Side-chain changes in an antibody against a DUF1828 protein

A protein surface that mixes aromatic and aliphatic side chains with charged ones poses a double problem: a binder must cover the nonpolar parts without leaving buried charges short of partners. The largely helical site considered here is such a surface. It belongs to a DUF1828 domain-containing protein from Marinospirillum sp., and the binder is an antibody Fv. All structures and effects on binding are a prediction model's estimates, presumably reasonable but never measured.

Target sequence, possibly one domain of the protein: MNCEDAGALLNLTCKPVTDGLVFLQSPLSLAFDGSGLGAYVQELGNERYRISDNANTLFAAQTFGMASNAKRADQLQQIARSCKVELSDHGELFTVCKAEELPWFLARFMDAMTRIGQACLPRSGQAI

Starting antibody: VH: QVQLVQSGAEVKKPGASVKVSCKASGYTFTDYGFSWVRQAPGQGLEWMGVIILNGIKFYAQKLQGRVTMTTDTSTSTAYMELRSLRSDDTAVYYCARNLFWSMDVWGQGTTVTVSS VL: DIQMTQSPSSLSASVGDRVTITCRASEDIDDYLSWYQQKPGKAPKLLIYAAYNLQTGVPSRFSGSGSGTDFTLTISSLQPEDFATYYCQQTYFLYTFGQGTKLEIK

The predicted pose of the binder on its target:
């Protein structure tokens, strides 16, 4: 996929990365650091695509001071599964879909990133 | 407690429009999306569309071009407008809150009757 | 479109019976299936999400199972208040409801 093929997917800004890989950026931001919400879309062949955050969601949360522990990992896995998104052992959020499913799965992926970002917000009295 | 309260019943003529409201309370409105589902008399449930957390919308293909779904965060209210009404649009219209893409809380329903 | 087919369309059973309702998807939806109960004149109520997770406040006599294309809702000991219509819904790609199963108490 290139940015000419991506078109106006969900009103996202398309940035080319390399052949078969683009970055789609939302005007929305992650709640804990204000960074742009975006996802990589990689062409896999056979009309399939891989959507990924390149581990940026959890990397940003860790830079912002989120504790990393087994309870937190289980919570984030539950959020990811609820959004039909996989979370790797290395903190990458990703999913694979068909070409016809791409807008729906991309929306679902953005929702997962937003919810994981919300779960990483400091609790009252703990963040400061 | 989480609650969705819908606007009252409506009677419309063919060709008119209807706008149903769904006021949310008991939770942070902007943390969830909304779906609209309708049910014709004696029939099953029919999904109409969804607004997800980041404002992205999907409509059922058969309703595309006739339906508009919006939210107003200042009033914690979701809206569904159906235009160019036909007699087969007679139904009960439900709003539902989406939690992880399941519809976990439903409004009481709004009866819309379309007759000449 | 992912089509959802429920069986049976209607069913009569006695209080205390074990009841099984099935739902088949036209393609693999993993475990992204929800079950709803609807009583006459009322809004649907979520019973089960992600194929087998019981929604808060739902009695433990309700259970769900399946993955891929074949799913079941089971009521282990039917109660008088379980007289209703039951719908499955896929949540994998867009939303599609099954046609419903009407459960009548003998």
């Amino acid at each position: 996929m290139n940015c000419e093929d991506a078109g106006a997917l969900l009103n996202l800004t398309c940035k080319p990365v390399t052949d078969g890989l683009v970055f789609l950026q939302s005007p929305l931001s992650l709640a804990f650091d204000g960074s742009g919400l975006g996802a990589y879309v990689q062409e896999l062949g056979n009309e399939r695509y891989r959507i990924s955050d390149n581990a940026n969601t959890l990397f940003a949360a860790q830079t912002f001071g989120m504790a990393s522990n087994a309870k937190r990992a289980d919570q984030l896995q539950q959020i990811a599964r609820s959004c039909k998104v996989e979370l790797s052992d290395h903190g990458e959020l990703f999913t694979v879909c068909k070409a016809e499913e791409l807008p729906w799965f991309l929306a679902r992926f953005m929702d997962a990133m937003t919810r994981i970002g919300q779960a990483c917000l400091p609790r009252s009295g703990q963040a400061i | 407690q989480v609650q969705l309260v819908q606007s009252g019943a409506e009677v419309k003529k063919p060709g008119a429009s209807v706008k149903v409201s769904c006021k949310a309370s008991g939770y942070t409105f902007t943390d969830y999306g909304f779906s609209w589902v309708r049910q014709a008399p004696g029939q099953g449930l029919e999904w109409m569309g969804v607004i997800i957390l980041n404002g992205i919308k999907f409509y059922a293909q058969k309703l595309q071009g006739r339906v508009t779904m919006t939210t107003d965060t200042s009033t914690s209210t979701a809206y569904m407008e159906l235009r160019s009404l036909r007699s087969d649009d007679t139904a009960v219209y439900y709003c539902a809150r989406n939690l992880f893409w399941s519809m976990d809380v439903w409004g009481q329903g709004t009866t819309v009757t379309v007759s000449s | 479109d992912i089509q959802m087919t429920q069986s049976p369309s209607s069913l009569s059973a006695s209080v205390g019976d074990r009841v099984t309702i099935t739902c088949r998807a036209s393609e693999d939806i993993d475990d992204y299936l929800s079950w709803y109960q609807q009583k006459p004149g009322k809004a649907p109520k979520l019973l089960i999400y992600a194929a087998y997770n019981l929604q808060t406040g739902v009695p433990s006599r309700f259970s769900g199972s399946g993955s891929g294309t074949d799913f079941t809702l089971t009521i282990s000991s039917l109660q008088p208040e379980d007289f209703a219509t039951y719908y499955c819904q896929q949540t994998y790609f867009l939303y599609t409801f099954g046609q419903g199963t009407k459960l009548e108490i003998k």

Residues are numbered sequentially along each chain, and each mutant is made from and compared with the best design so far. At the start, heavy-chain CDR-H2 and CDR-H3 and light-chain CDR-L3 converge on the target's Trp104, and heavy-chain Trp101 hydrogen bonds to target Asp111.

The first mutant combines heavy-chain L99H with light-chain D31P/T91N, and computed binding goes up. Heavy-chain His99 grazes target Arg115, as the leucine did, and also Ile128. Light-chain position 31 has no lasting contact before or after, Asn91 keeps the backbone hydrogen bond to target Arg108, and Tyr32 stops packing against that arginine. These small differences do not explain the gain or single out one change. All three are carried forward.

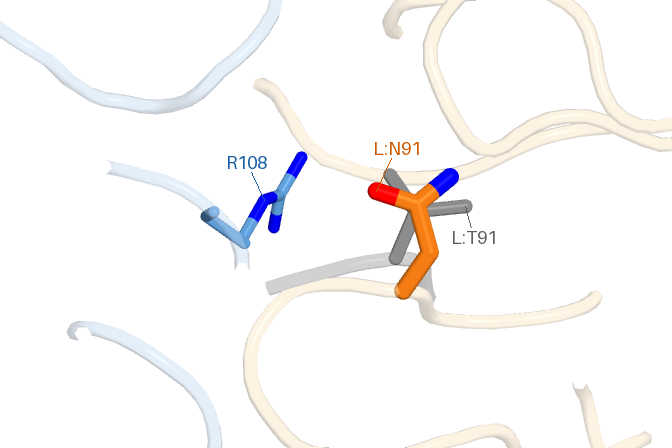
Light-chain T91N beside target Arg108, with the old side chain gray, the new one orange and target residues blue. These views use one predicted model apiece and draw its polar contacts as dashes; the description keeps to bonds found in a majority of the models.

Light-chain Y92F/L94I/Y95F is predicted to bind far worse and is discarded. Phe92 still lies against target Lys84 and Phe105 and keeps its backbone hydrogen bond to Trp104, which light-chain residues 94 and 95 also still touch. The mutant loses two hydroxyls and moves a methyl branch, but the contacts leave its decline unexplained.

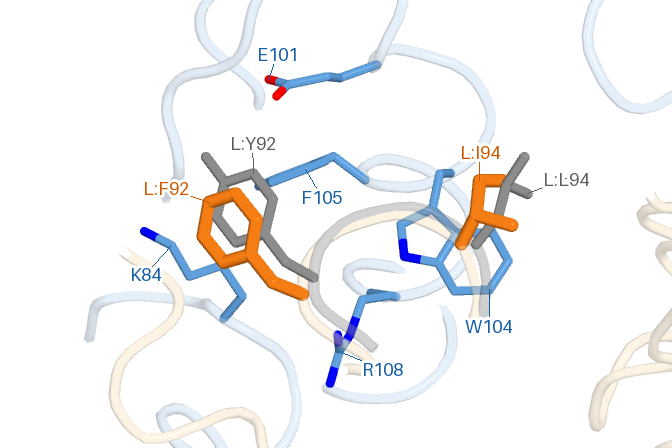
Light-chain Y92F/L94I with target Lys84, Glu101, Trp104, Phe105 and Arg108.

Light-chain Y95I is predicted to be tolerated, with about the same binding, and is not adopted. Isoleucine takes over the tyrosine's contact with target Trp104, although heavy-chain Trp101 loses touch with target Ala107. Position 95 apparently needs neither ring nor hydroxyl, which shifts suspicion for the preceding decline toward light-chain positions 92 and 94, or the combination.

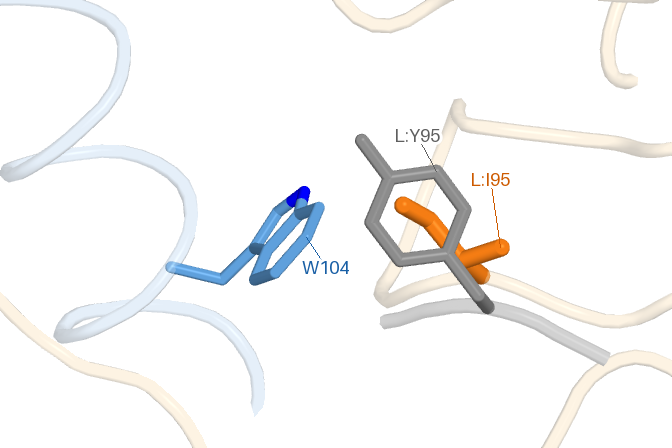
Light-chain Y95I next to target Trp104.

With light-chain E27D, predicted binding is stronger. The glutamate formed a salt bridge with target Lys98 but also lay near the like charge of target Glu101, whereas the shorter aspartate engages neither. Relief of repulsion plausibly outweighs the lost ion pair. This mutant becomes the best design so far.

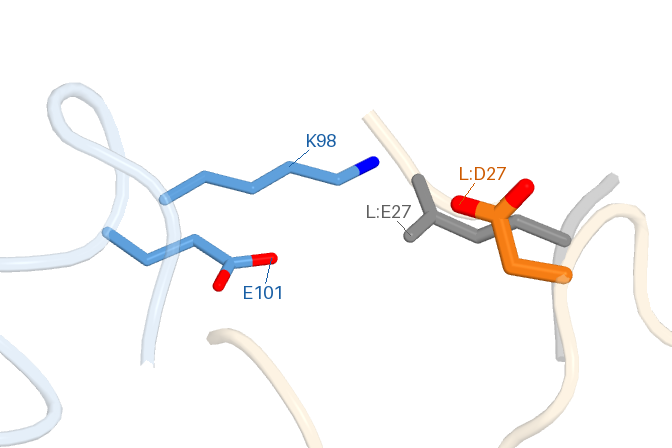
Light-chain E27D with target Lys98 and Glu101.

Heavy-chain V50G/F58L with light-chain Y92R is expected to be a far weaker binder and is dropped. The model cannot place it reliably, so only the former contacts are known: heavy-chain Val50 brushed target Trp104, Phe58 covered target Pro103, Trp104 and Ala107, and light-chain Tyr92 rested on target Lys84 and Phe105. An arginine near Lys84 and Arg108 may be repelled, but the heavy-chain changes also remove nonpolar bulk.

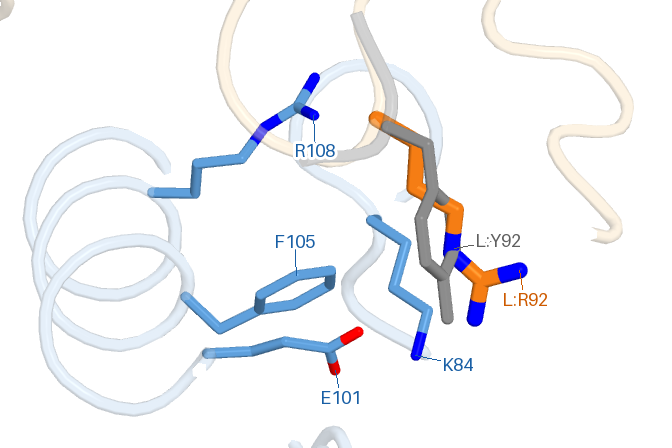
Light-chain Y92R, laid onto the earlier design's pose, with target Lys84, Glu101, Phe105 and Arg108.

For heavy-chain L53S/N54K with light-chain Y95E, computed binding goes down, and the changes are not kept. Heavy-chain Leu53 lightly touched target Asp111 and Thr114, and Asn54 lay against target Leu28; neither replacement holds a contact. Light-chain Glu95 still meets target Trp104, but brings a charge to a nonpolar surface. Either the lost packing or the cost of desolvating that charge could be responsible.

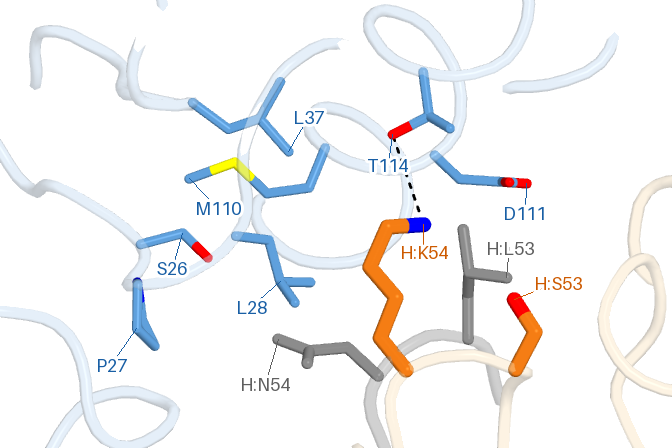
Heavy-chain L53S/N54K near target Pro27, Leu28, Met110, Asp111 and Thr114.

Heavy-chain I56W is predicted to be severely damaging and is rejected. The isoleucine fitted against target Leu10 and Ala107, and tryptophan reaches these plus Leu12 and Leu106. Wider contact is thus no guarantee of improvement. The rigid indole may be too large to sit here without disturbing its neighbours.

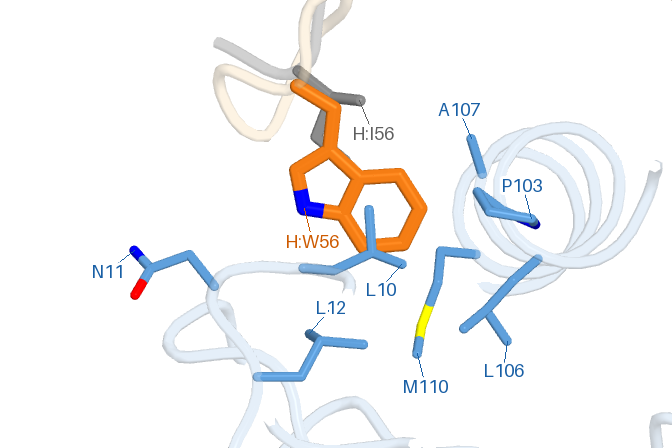
Heavy-chain I56W among target Leu10, Leu12, Leu106 and Ala107.

Heavy-chain F58Y with light-chain Y92R/F93M gives much weaker predicted binding and is set aside. No dependable pose emerges. All three original rings bordered target Trp104, with light-chain Phe93 also against target Glu101. The recurrence of Y92R in a sharp decline casts suspicion on it, though the added hydroxyl and the flexible methionine may contribute.

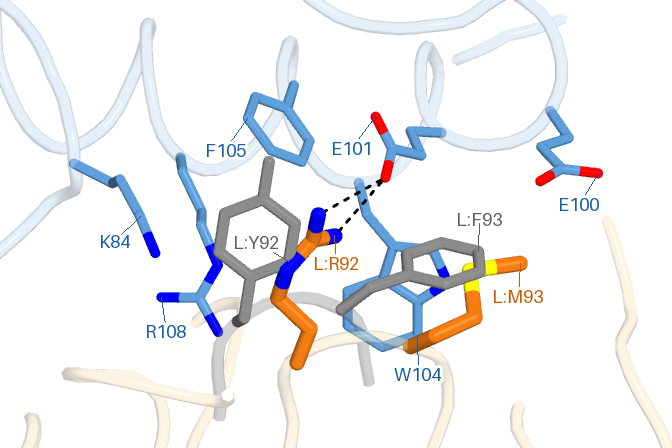
Light-chain Y92R/F93M with target Lys84, Glu101, Trp104, Phe105 and Arg108.

Light-chain L94W is predicted to bind worse, so the leucine stays. Both side chains lie against target Trp104, and the mutant even gains a hydrogen bond from light-chain Asn91 to target Arg108 and contact between heavy-chain Phe58 and target Leu10. These contacts do not account for the loss; a poorer fit of the larger ring is one possibility.

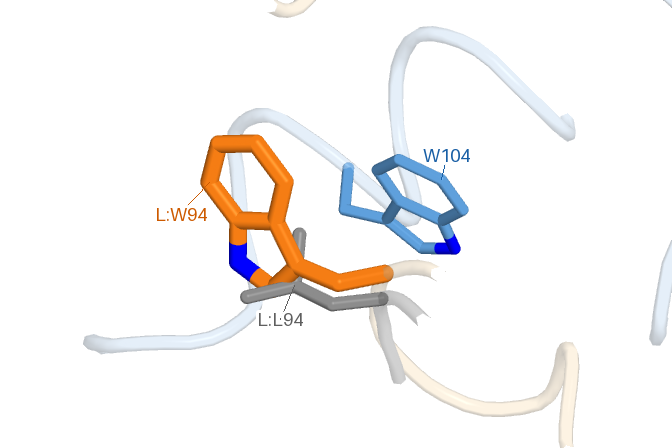
Light-chain L94W beside target Trp104.

Heavy-chain G55I is predicted to be advantageous. Where glycine made no lasting contact, isoleucine settles against target Pro27 and Leu28. Heavy-chain Asn54 gives up its contact with Leu28, while heavy-chain Leu53 now packs against target Leu28, Met110 and Asp111. The gain probably comes from covering this nonpolar loop with aliphatic side chains. The change is retained in the best design so far.

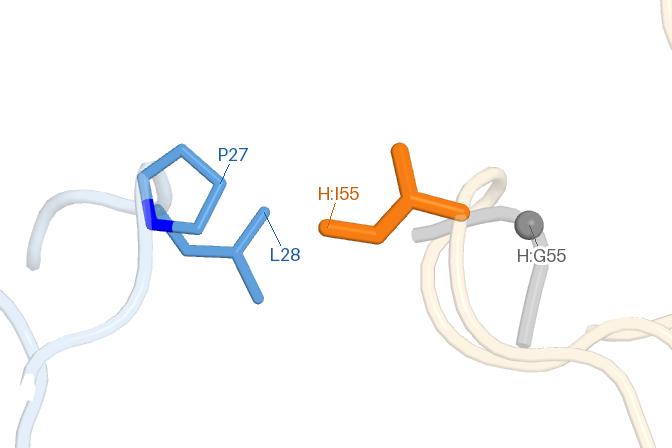
Heavy-chain G55I with target Pro27 and Leu28.

Heavy-chain L53G/W101Y with light-chain Y32D is expected to be a weaker binder and is not carried forward. Heavy-chain Gly53 loses all the leucine's contacts, and Ile55 leaves target Pro27. Heavy-chain Tyr101 preserves the hydrogen bond to target Asp111 but trades Ala107 for Cys83 and Lys84. Light-chain Asp32 forms a salt bridge with target Lys84 in place of the tyrosine's hydrogen bond to the Arg81 backbone. The new ion pair seemingly cannot repay these combined losses.

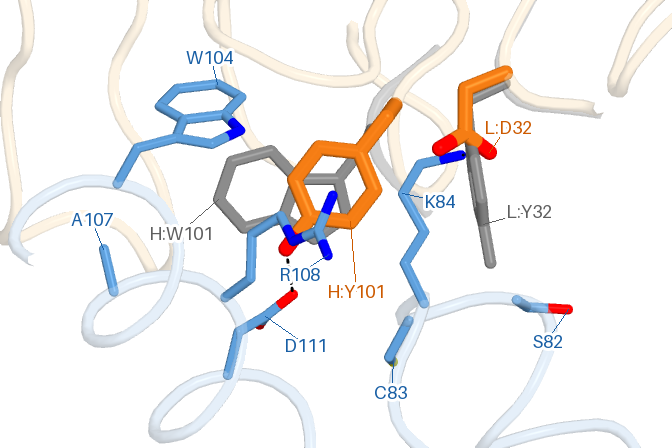
Heavy-chain W101Y and light-chain Y32D with target Cys83, Lys84, Trp104, Ala107, Arg108 and Asp111.

Heavy-chain Y32W leaves computed binding essentially unchanged, and the tyrosine is retained. The larger ring turns a glancing contact with target Arg115 into closer packing, while heavy-chain Leu53 loses target Thr114. The two effects may cancel.

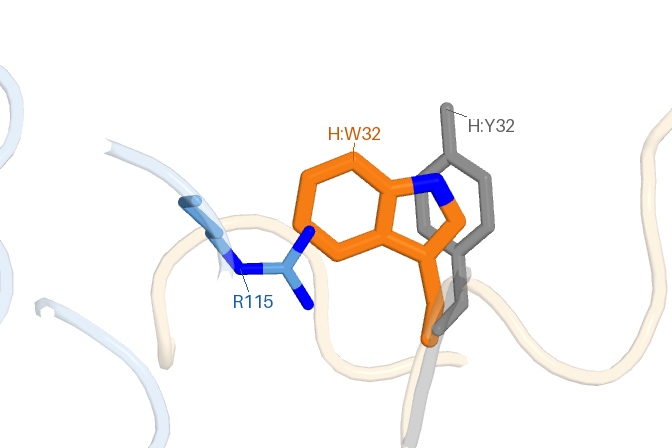
Heavy-chain Y32W beside target Arg115.

With heavy-chain I56Y and light-chain Y92L/F93P, predicted binding is far weaker, and the mutant is abandoned. Its placement is too uncertain to define new contacts. It again puts a ring where heavy-chain Ile56 met target Leu10 and Ala107, removes the light-chain rings that covered target Phe105 and Trp104, and constrains CDR-L3 with proline. Any of these could be harmful.

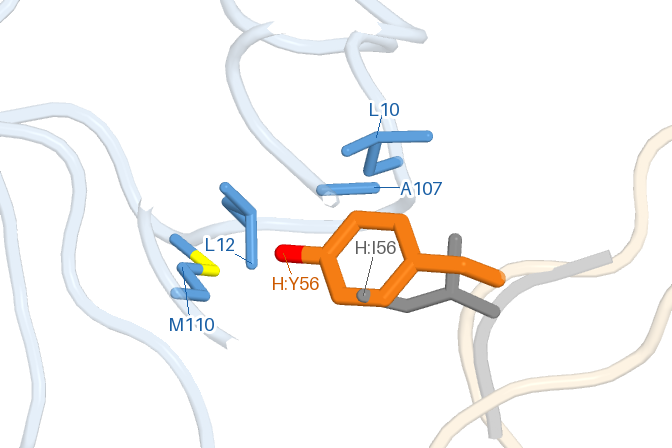
Heavy-chain I56Y, laid onto the earlier design's pose, with target Leu10, Leu12, Ala107 and Met110.

Heavy-chain L53F/I56A with light-chain L94S sends computed binding down sharply and is not kept. Heavy-chain Phe53 holds none of the leucine's contacts, Ala56 only grazes target Leu10 and Ala107, and light-chain Ser94 scarcely reaches target Trp104. Light-chain Tyr92 also loses its backbone hydrogen bond to Trp104. Packing loosens on both chains, which likely explains the decline without implicating any one change.

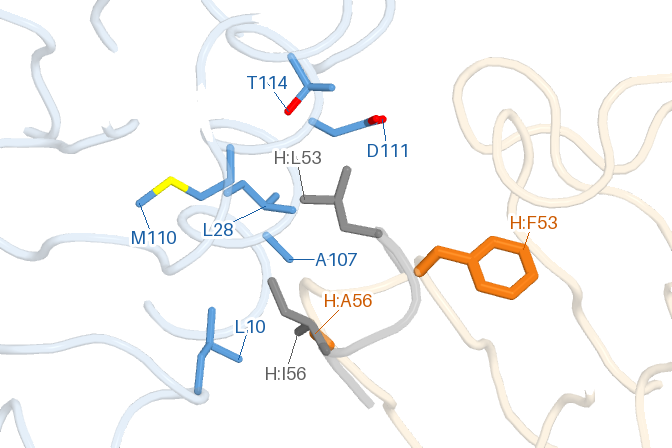
Heavy-chain L53F/I56A with target Leu10, Leu28, Ala107, Met110, Asp111 and Thr114.

Heavy-chain F58L is predicted to be tolerated, with no clear gain, and is not adopted. Leucine keeps target Leu10, Pro103 and Trp104 but loses Ala107, which heavy-chain Ile52 now contacts. An aliphatic side chain seems sufficient, suggesting that F58L was not the main fault when it accompanied heavy-chain V50G and light-chain Y92R.

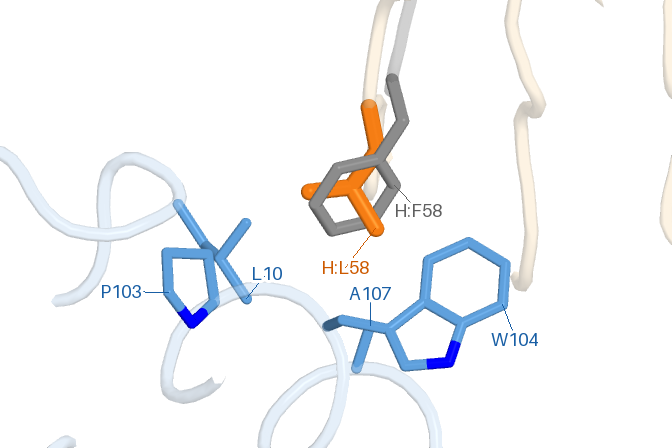
Heavy-chain F58L with target Leu10, Pro103, Trp104 and Ala107.

The best design overall carries heavy-chain G55I/L99H and light-chain E27D/D31P/T91N. It is predicted to bind far better than the starting antibody, with a confidently modelled interface.

Final antibody: VH: QVQLVQSGAEVKKPGASVKVSCKASGYTFTDYGFSWVRQAPGQGLEWMGVIILNIIKFYAQKLQGRVTMTTDTSTSTAYMELRSLRSDDTAVYYCARNHFWSMDVWGQGTTVTVSS VL: DIQMTQSPSSLSASVGDRVTITCRASDDIDPYLSWYQQKPGKAPKLLIYAAYNLQTGVPSRFSGSGSGTDFTLTISSLQPEDFATYYCQQNYFLYTFGQGTKLEIK

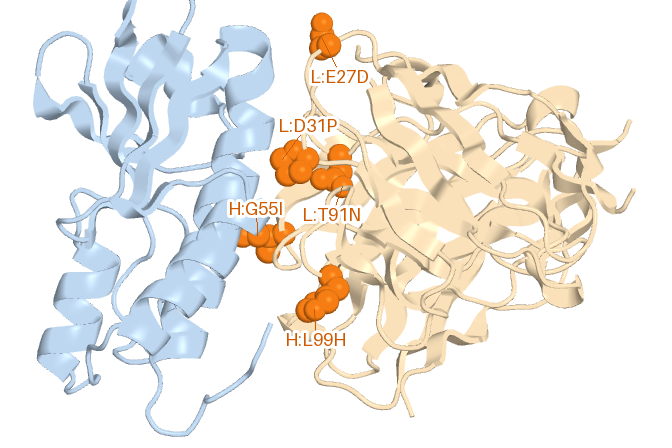
The final complex, with the target pale blue, the binder pale orange and side chains that differ from the start as orange spheres.

The predictions favor close nonpolar coverage of target Trp104 and Ala107, extended to the loop at Pro27 and Leu28. On the heavy chain, this means medium-sized aliphatic residues, Leu53, Ile55 and Ile56, with phenylalanine or leucine at 58. On the light chain, it means Tyr92, Phe93 and Leu94, with tyrosine or isoleucine at 95. Hydrogen bonds complete the modelled interface, notably from heavy-chain Trp101 to target Asp111, light-chain Asn91 to target Arg108, and light-chain Tyr32 to the target Arg81 backbone. The case for heavy-chain Leu53 and Trp101 and light-chain Tyr32, Tyr92 and Phe93 is less certain, because none is changed alone.

The predictions argue against tryptophan at heavy-chain 56 or light-chain 94 and, more tentatively, against replacing light-chain Tyr92 or shrinking several packing residues together. At light-chain 27 they prefer the shorter aspartate, which stays clear of target Glu101 even at the price of a salt bridge.